The starting design is a 74-residue helical minibinder that lays its second and third helices against an antibiotic biosynthesis monooxygenase from Acetobacteraceae. The structures and outcomes here are all computational predictions, with no affinity measurements behind them.

Target sequence: MTAHSASANAPYRIFAEFETSEESFGPFLDLCRYDARESRQEEPGCLDFTVLVPEGERNVIVLFEVYRDKAAFEAHRNTPHFVKFARGGADMNVITRTVRPLLGPEAATH

Starting binder: MSLLELLKEYASRAQLEMLESMLQRVLEMAKEAGPDDPAAQKKVETARESFLEILEAFVRQARRRLERERRRRQ

Predicted complex (target, then binder):
């Protein structure tokens, strides 16, 4: 099996940031933790999924996600746990500030 | 107000980009799935259902934002 050479391709990383109310912070944090746990357990293409909060800012949650490749990220968006996460966040009126793919600096072109 | 106008005005840019990406993926999967490949056809249906569920939730959120804005103006 030569999957090691194919897996040397740079992972596809996501920085996502969400704003909550004081009331929805706890429930949305739980939903983020659910999404993180299910992604790590159920998606072979999910390499890491970390739930964070920014220092010095209230009612904001940051997700840092690492996928084997872009296709793995697209597959993540078709999972039942992602659908529950996205629907739940919208139902709680959570504001999606950004969902930003990130690349290594070697991918930068001018 | 049309559905498209509602989303453009009251959904975030990130939500609109997510919906566009998901729809594009559904269309690509549907194009690639052969009529003799039931597993692929099932995956297309699941992806379409996921897209619709998220779209409906984003529409509901957008409508609540519109309603809240109208009440503030009264």
């Amino acid at each position: 099996m030569t999957a090691h050479s194919a897996s040397a391709n740079a992972p596809y990383r996501i920085f996502a940031e969400f704003e909550t109310s004081e009331e929805s912070f706890g429930p949305f944090l739980d939903l983020c933790r659910y999404d993180a746990r299910e992604s790590r357990q159920e998606e072979p293409g999910c390499l890491d999924f970390t739930v964070l909060v920014p220092e010095g800012e209230r009612n904001v949650i940051v997700l840092f996600e690492v996928y084997r490749d872009k296709a793995a990220f697209e597959a993540h968006r078709n999972t039942p746990h992602f659908v529950k996460f996205a629907r739940g966040g919208a139902d709680m009126n959570v504001i999606t500030r950004t969902v930003r793919p990130l690349l290594g600096p070697e991918a930068a072109t001018h | 107000m049309s559905l498209l106008e509602l989303l453009k005005e009251y959904a975030s840019r990130a939500q609109l980009e997510m919906l566009e990406s998901m729809l594009q993926r559904v269309l690509e999967m549907a194009k690639e799935a052969g009529p003799d490949d039931p597993a692929a056809q099932k995956k297309v249906e699941t992806a379409r259902e996921s897209f619709l569920e998220i779209l409906e939730a984003f529409v509901r959120q957008a409508r609540r934002r519109l309603e809240r804005e109208r009440r503030r103006r009264q």

Target residues named below are numbered 74 or higher, and all lower numbers belong to the binder. On helix 2, A14 rests against the target's strand at T96 and T98, M18 lies against R77 and F82, and R25 forms a salt bridge with E74. On helix 3, I54 covers F82, V83 and A86, A57 meets R87, and F58 meets A90. Around them, E53 pairs with R87 and R60 with D91, while Q61 and R64 hydrogen bond to the target between A90 and V94. Each variant is made from the best design so far, the incumbent, and compared with it.

What does R25H/E49T do to the starting design? The predicted effect is positive, and this variant becomes the incumbent. H25 still leans on E74 but gives up arginine's salt bridge, so that charge pair appears dispensable. Position 49, on helix 3, has no lasting target contact with either side chain. The contacts do not explain the gain.

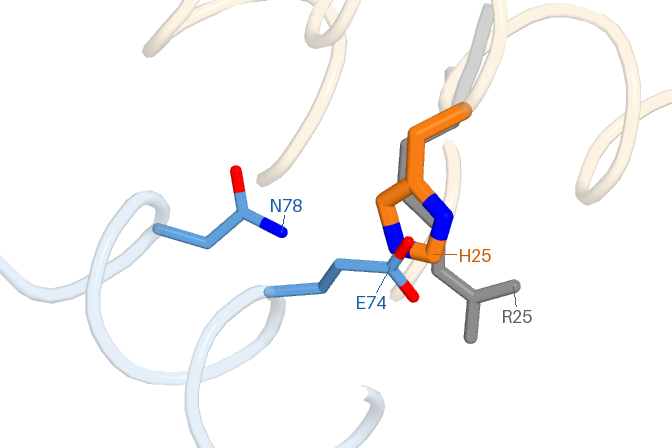
R25H near target E74 and N78, with the old side chain in gray, the new one in orange and target residues in blue. Throughout, dashed lines are the polar contacts of just the one model drawn; some don't hold up in repeat predictions, and the text doesn't count them.

How does A14G/Q61I fare? Its predicted effect is strongly negative, and the binder can no longer be placed with confidence. Glycine removes the methyl group that touched T96 and T98 and tends to loosen a helix. Isoleucine cannot reproduce the hydrogen bond from Q61 to the V94 backbone. Either loss could be responsible.

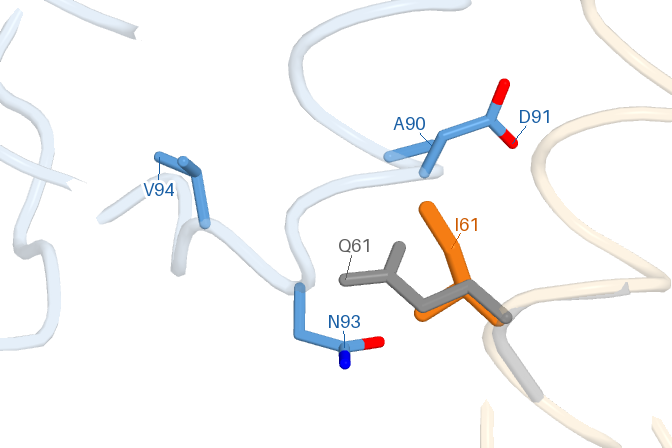
Q61I, laid onto the earlier design's pose, with target A90, D91, N93 and V94.

What happens with Q15D/H25N? The prediction is positive, and both mutations carry forward. Q15 only grazed T96, whereas the shorter D15 hydrogen bonds to it, a natural pairing of carboxylate and threonine. N25 sits more loosely than histidine did, just brushing E74 and N78. The new bond is the likelier source of the gain, though the mutations are not tested separately.

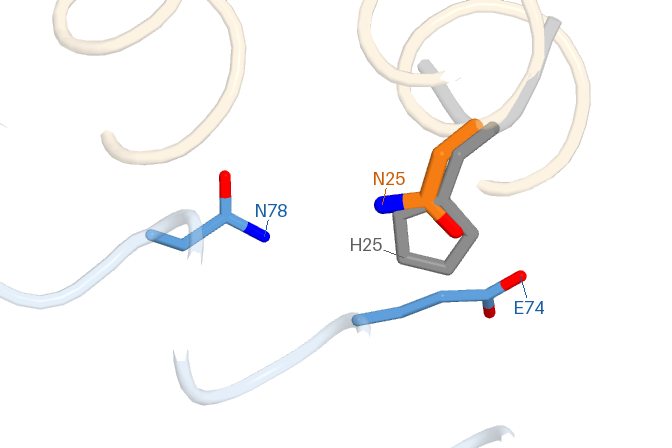
H25N beside target E74 and N78.

And S21Y/E53W? Here the predicted effect is sharply negative, with no reliable binding arrangement. S21 had only slight contact with R77, while E53 lay against V83 and paired with R87. Two large aromatic rings may crowd the interface, and tryptophan also removes a negative charge beside a target arginine.

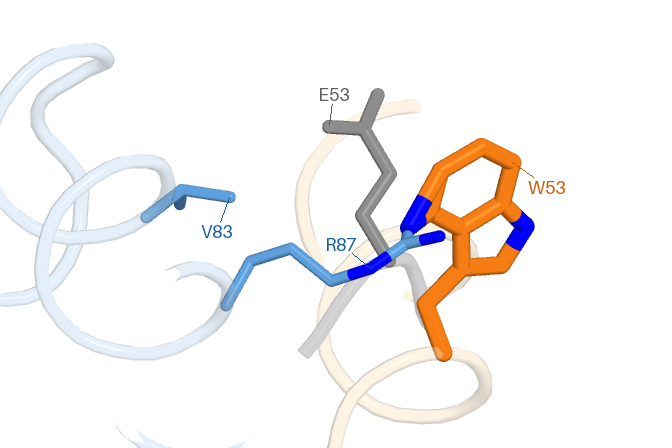
E53W with target V83 and R87.

Where does D15Y/F58G lead? To a large negative effect on predicted binding. Y15 rests against T96 without aspartate's hydrogen bond, and G58 loses the contact that the phenylalanine ring made with A90. Elsewhere, M22 replaces M18 against F82, and S12 bonds to the T96 backbone. These adjustments apparently cannot offset a lost polar bond and a missing hydrophobic side chain.

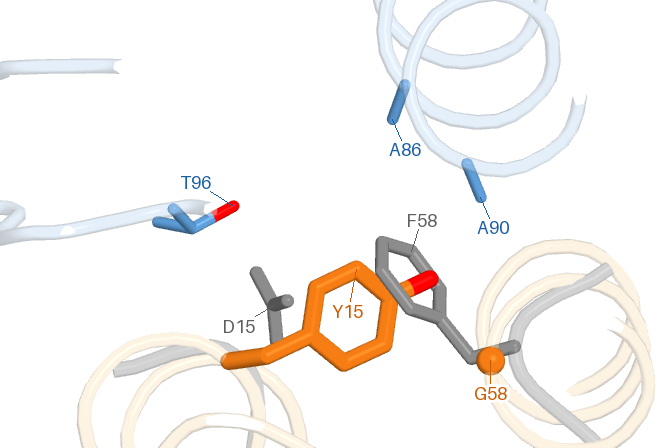
D15Y and F58G with target A86, A90 and T96.

What comes of A57R/R60M? The predicted effect is heavily negative, and the binder's position becomes uncertain. A57 sat directly against R87, so arginine there would bring bulk and positive charge to an already positive spot. Methionine at 60 removes R60's own like-charge encounter with R87, but also its salt bridge to D91.

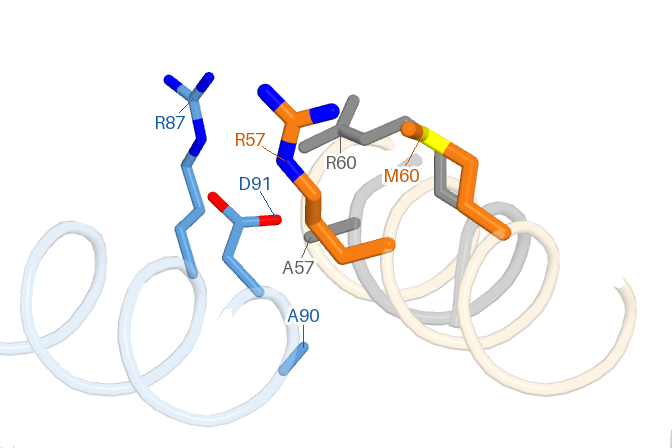
A57R and R60M near target R87, A90 and D91.

How does M18Y/R64A compare? It is strongly negative in the prediction. Y18 keeps methionine's partners, R77 and F82, but M22 loses R77 and I54 loses F82, suggesting that the rigid ring disturbs its neighbors. Meanwhile A64 merely skims N93, where arginine hydrogen bonded to both N93 and the A90 backbone.

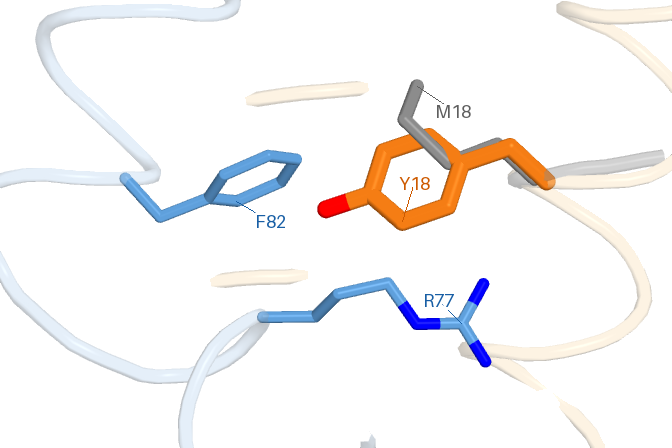
M18Y against target R77 and F82.

What about M18F/F58M? This exchange also has a large negative predicted effect, leaving no trustworthy model of the complex. Both positions stay hydrophobic, so shape may matter more than greasiness. Flexible methionine may follow the surface of R77 and F82 better than a ring, while phenylalanine offers A90 a broader face.

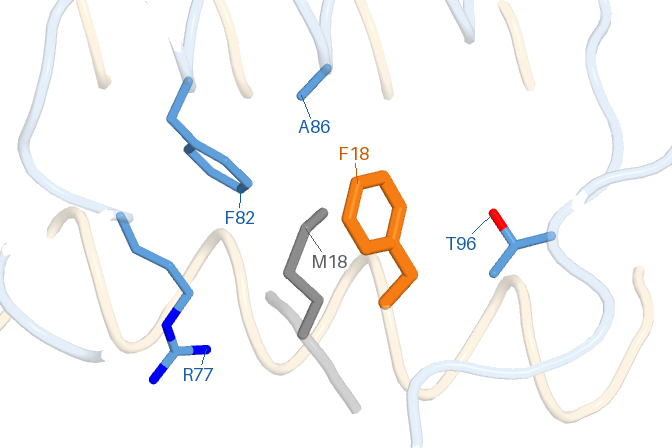
M18F with target R77, F82, A86 and T96.

What is the effect of A57V/R64L? It is predicted to be very negative, and the binder finds no dependable placement. Valine adds a branch where alanine already touched R87, and it is less comfortable in a helix. Leucine's side chain cannot donate the hydrogen bonds R64 made to A90 and N93. Both positions have now appeared in two setbacks, though never alone.

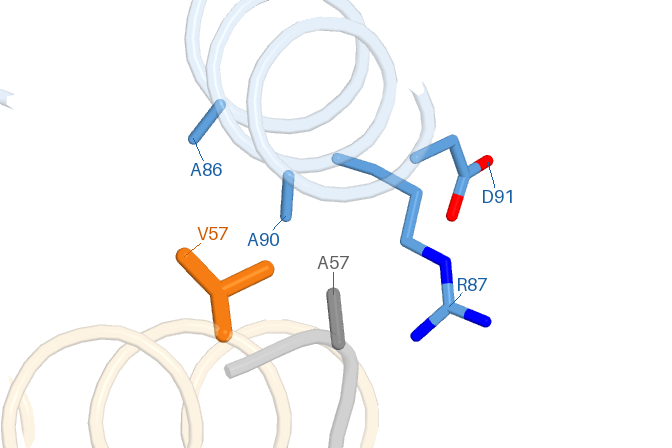
A57V among target A86, R87, A90 and D91.

How does D15Q/V59T turn out? The predicted effect is negative, though less severe. Restoring glutamine at 15 reduces the hydrogen bond with T96 to a glancing touch. Position 59, on helix 3, makes no persistent target contact either way. That supports a role for aspartate, although threonine could also unsettle the binder's own fold.

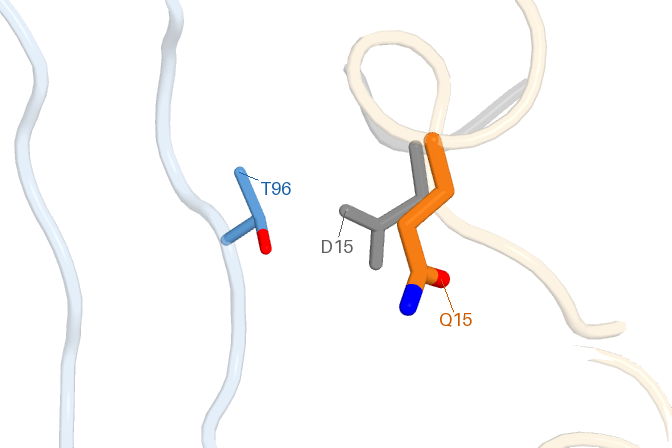
D15Q beside target T96.

What does S21L/R68H bring? A large negative shift in predicted binding. Leucine at 21 grazes R77 just as serine did, H68 loses arginine's faint contact with N93, and R64 picks up a bond to the D91 backbone. These small changes do not account for so large a drop.

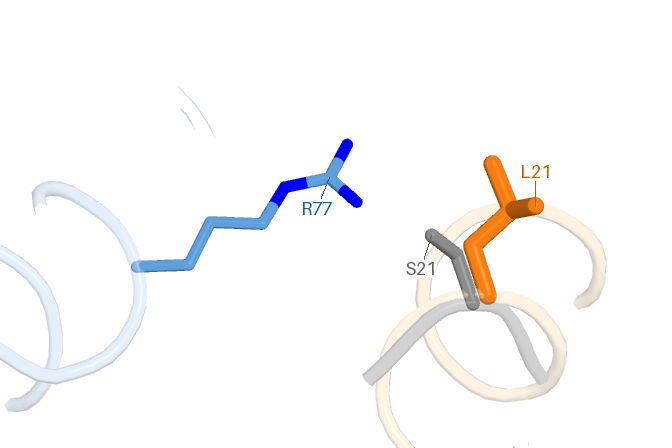
S21L near target R77.

And if the mutations are N25R/A57K? The prediction is again strongly negative, and the docking is unresolved. Arginine replaces an asparagine in light contact with E74 and N78, and lysine puts a long, positive side chain where alanine met R87. Since the starting design accommodated R25, suspicion falls mainly on K57.

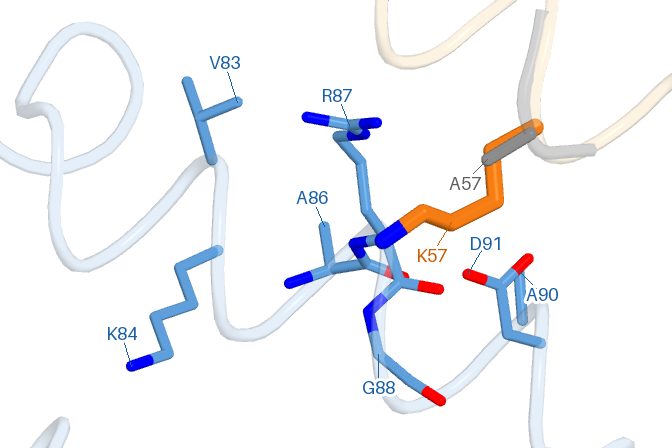
A57K, laid onto the earlier design's pose, with nearby target residues including A86, R87 and D91.

What follows from A14L/I54Y? The predicted effect is severely negative, with no convincing fit to the target. Both mutations enlarge side chains already in contact, A14 with T96 and T98, and I54 with F82, V83 and A86. Overfilling either site could hold the helices away from the surface.

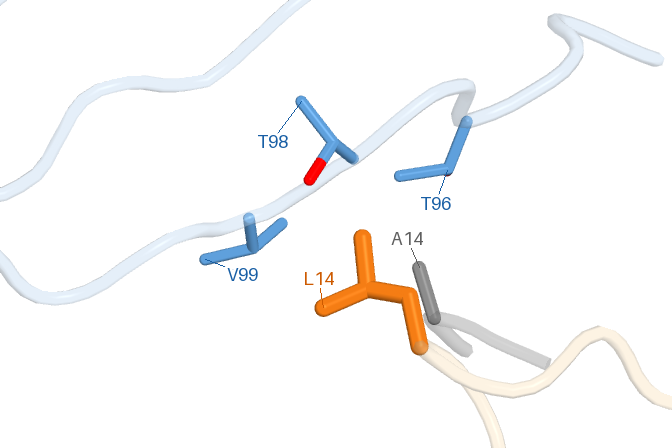
A14L, laid onto the earlier design's pose, with target T96, T98 and V99.

How does D15S/R68E do? It has a strongly negative predicted effect. Serine only brushes T96, and E68 loses the slight contact with N93. S12 gains a bond to the T96 backbone and Q61 settles against N93, without rescuing the variant. Every replacement of D15 tried has lost its hydrogen bond, though the charge reversal at 68 may also contribute here.

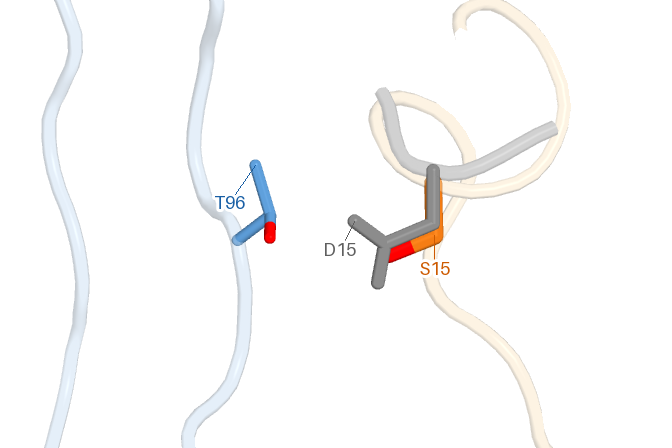
D15S next to target T96.

What changes with L4E/I54V? The predicted effect is positive, giving a new incumbent. Position 4, on helix 1, stays clear of the target. Valine, one carbon smaller than isoleucine, keeps V83 and A86 but releases F82, while M22 gains F82 and F58 gains A86. In this design N25 also hydrogen bonds to E74 and N78, and S50 to the N78 backbone. The smaller side chain may let the helices seat more closely, but a contribution from E4 cannot be excluded.

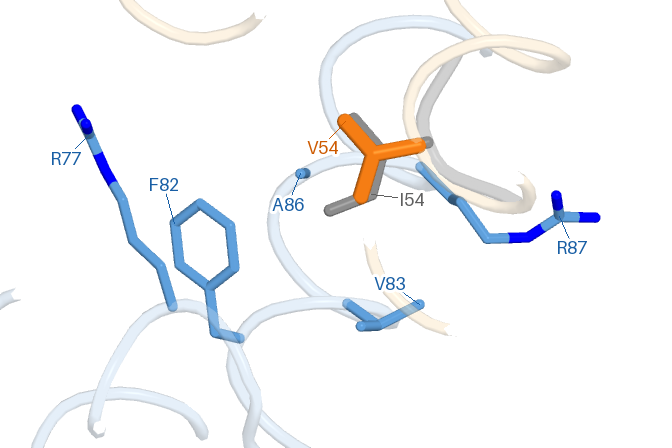
I54V with target R77, F82, V83, A86 and R87.

What does E9R/N25Y yield? The predicted effect is essentially neutral, so the incumbent stays. Position 9, on helix 1, makes no regular target contact before or after. Y25 spreads across E74, A75 and N78 in place of asparagine's hydrogen bonds, and S50 loses its bond to N78. Broader surface contact may roughly repay the lost polar interactions.

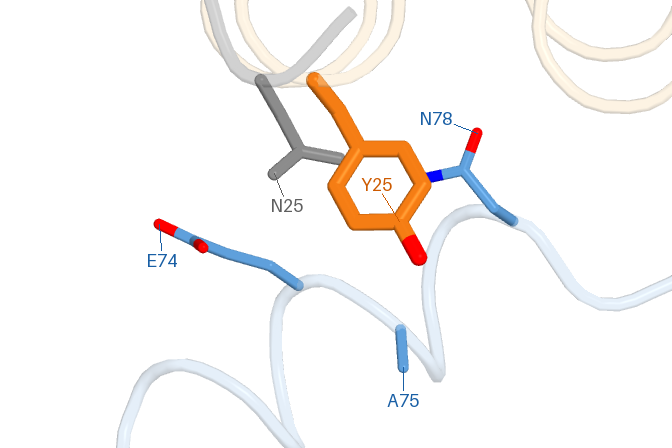
N25Y with target E74, A75 and N78.

How does N25S/A47P play out? Its predicted effect is strongly negative. S25 falls out of contact with the target, while P47 presses on N78, which alanine only skimmed. S50 loses its bond to N78 and F58 loses A86, and new bonds from S12 to T96 and S21 to R77 do not compensate. Serine may be too short, and proline may distort helix 3.

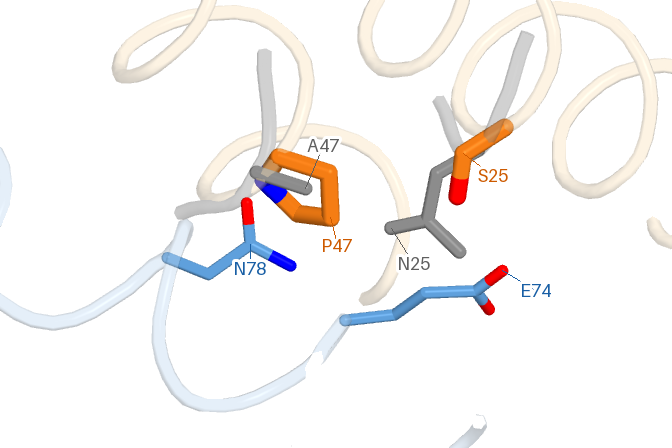
N25S and A47P near target E74 and N78.

The best design overall is therefore the L4E/I54V variant, which differs from the start by L4E/Q15D/R25N/E49T/I54V. Its predicted binding is far better than the starting design's, and its interface is modelled with confidence.

Final binder: MSLEELLKEYASRADLEMLESMLQNVLEMAKEAGPDDPAAQKKVETARTSFLEVLEAFVRQARRRLERERRRRQ

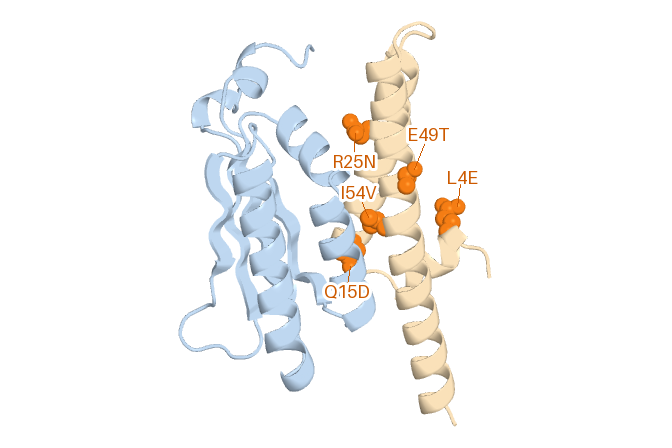
The final complex, with the target in pale blue, the binder in pale orange and side chains that differ from the start as orange spheres.

For this target, the predictions favor a closely fitted hydrophobic center: flexible methionines at binder positions 18 and 22 against R77 and F82, a compact valine at 54 against V83 and A86, and phenylalanine at 58 over A86 and A90. They favor alanine at 14, facing T96 and T98, and at 57, facing R87.

Around that center, they favor polar side chains of the right reach. Aspartate at 15 bonds to T96, and asparagine at 25 bonds to E74 and N78, with tyrosine an apparently comparable option. S50 bonds to the N78 backbone, R60 pairs with D91, R64 bonds to the A90 backbone and R65 to N93.

The predictions disfavor extra bulk at 14, 21, 54 and 57, rings at 18 and 53, positive charge at 57, glycine or proline in the contacting helices, and removal of the polar groups at 15, 60, 61 and 64. Because every mutation came with a partner, these preferences remain inferences, best supported where they recur, as at 15 and 57.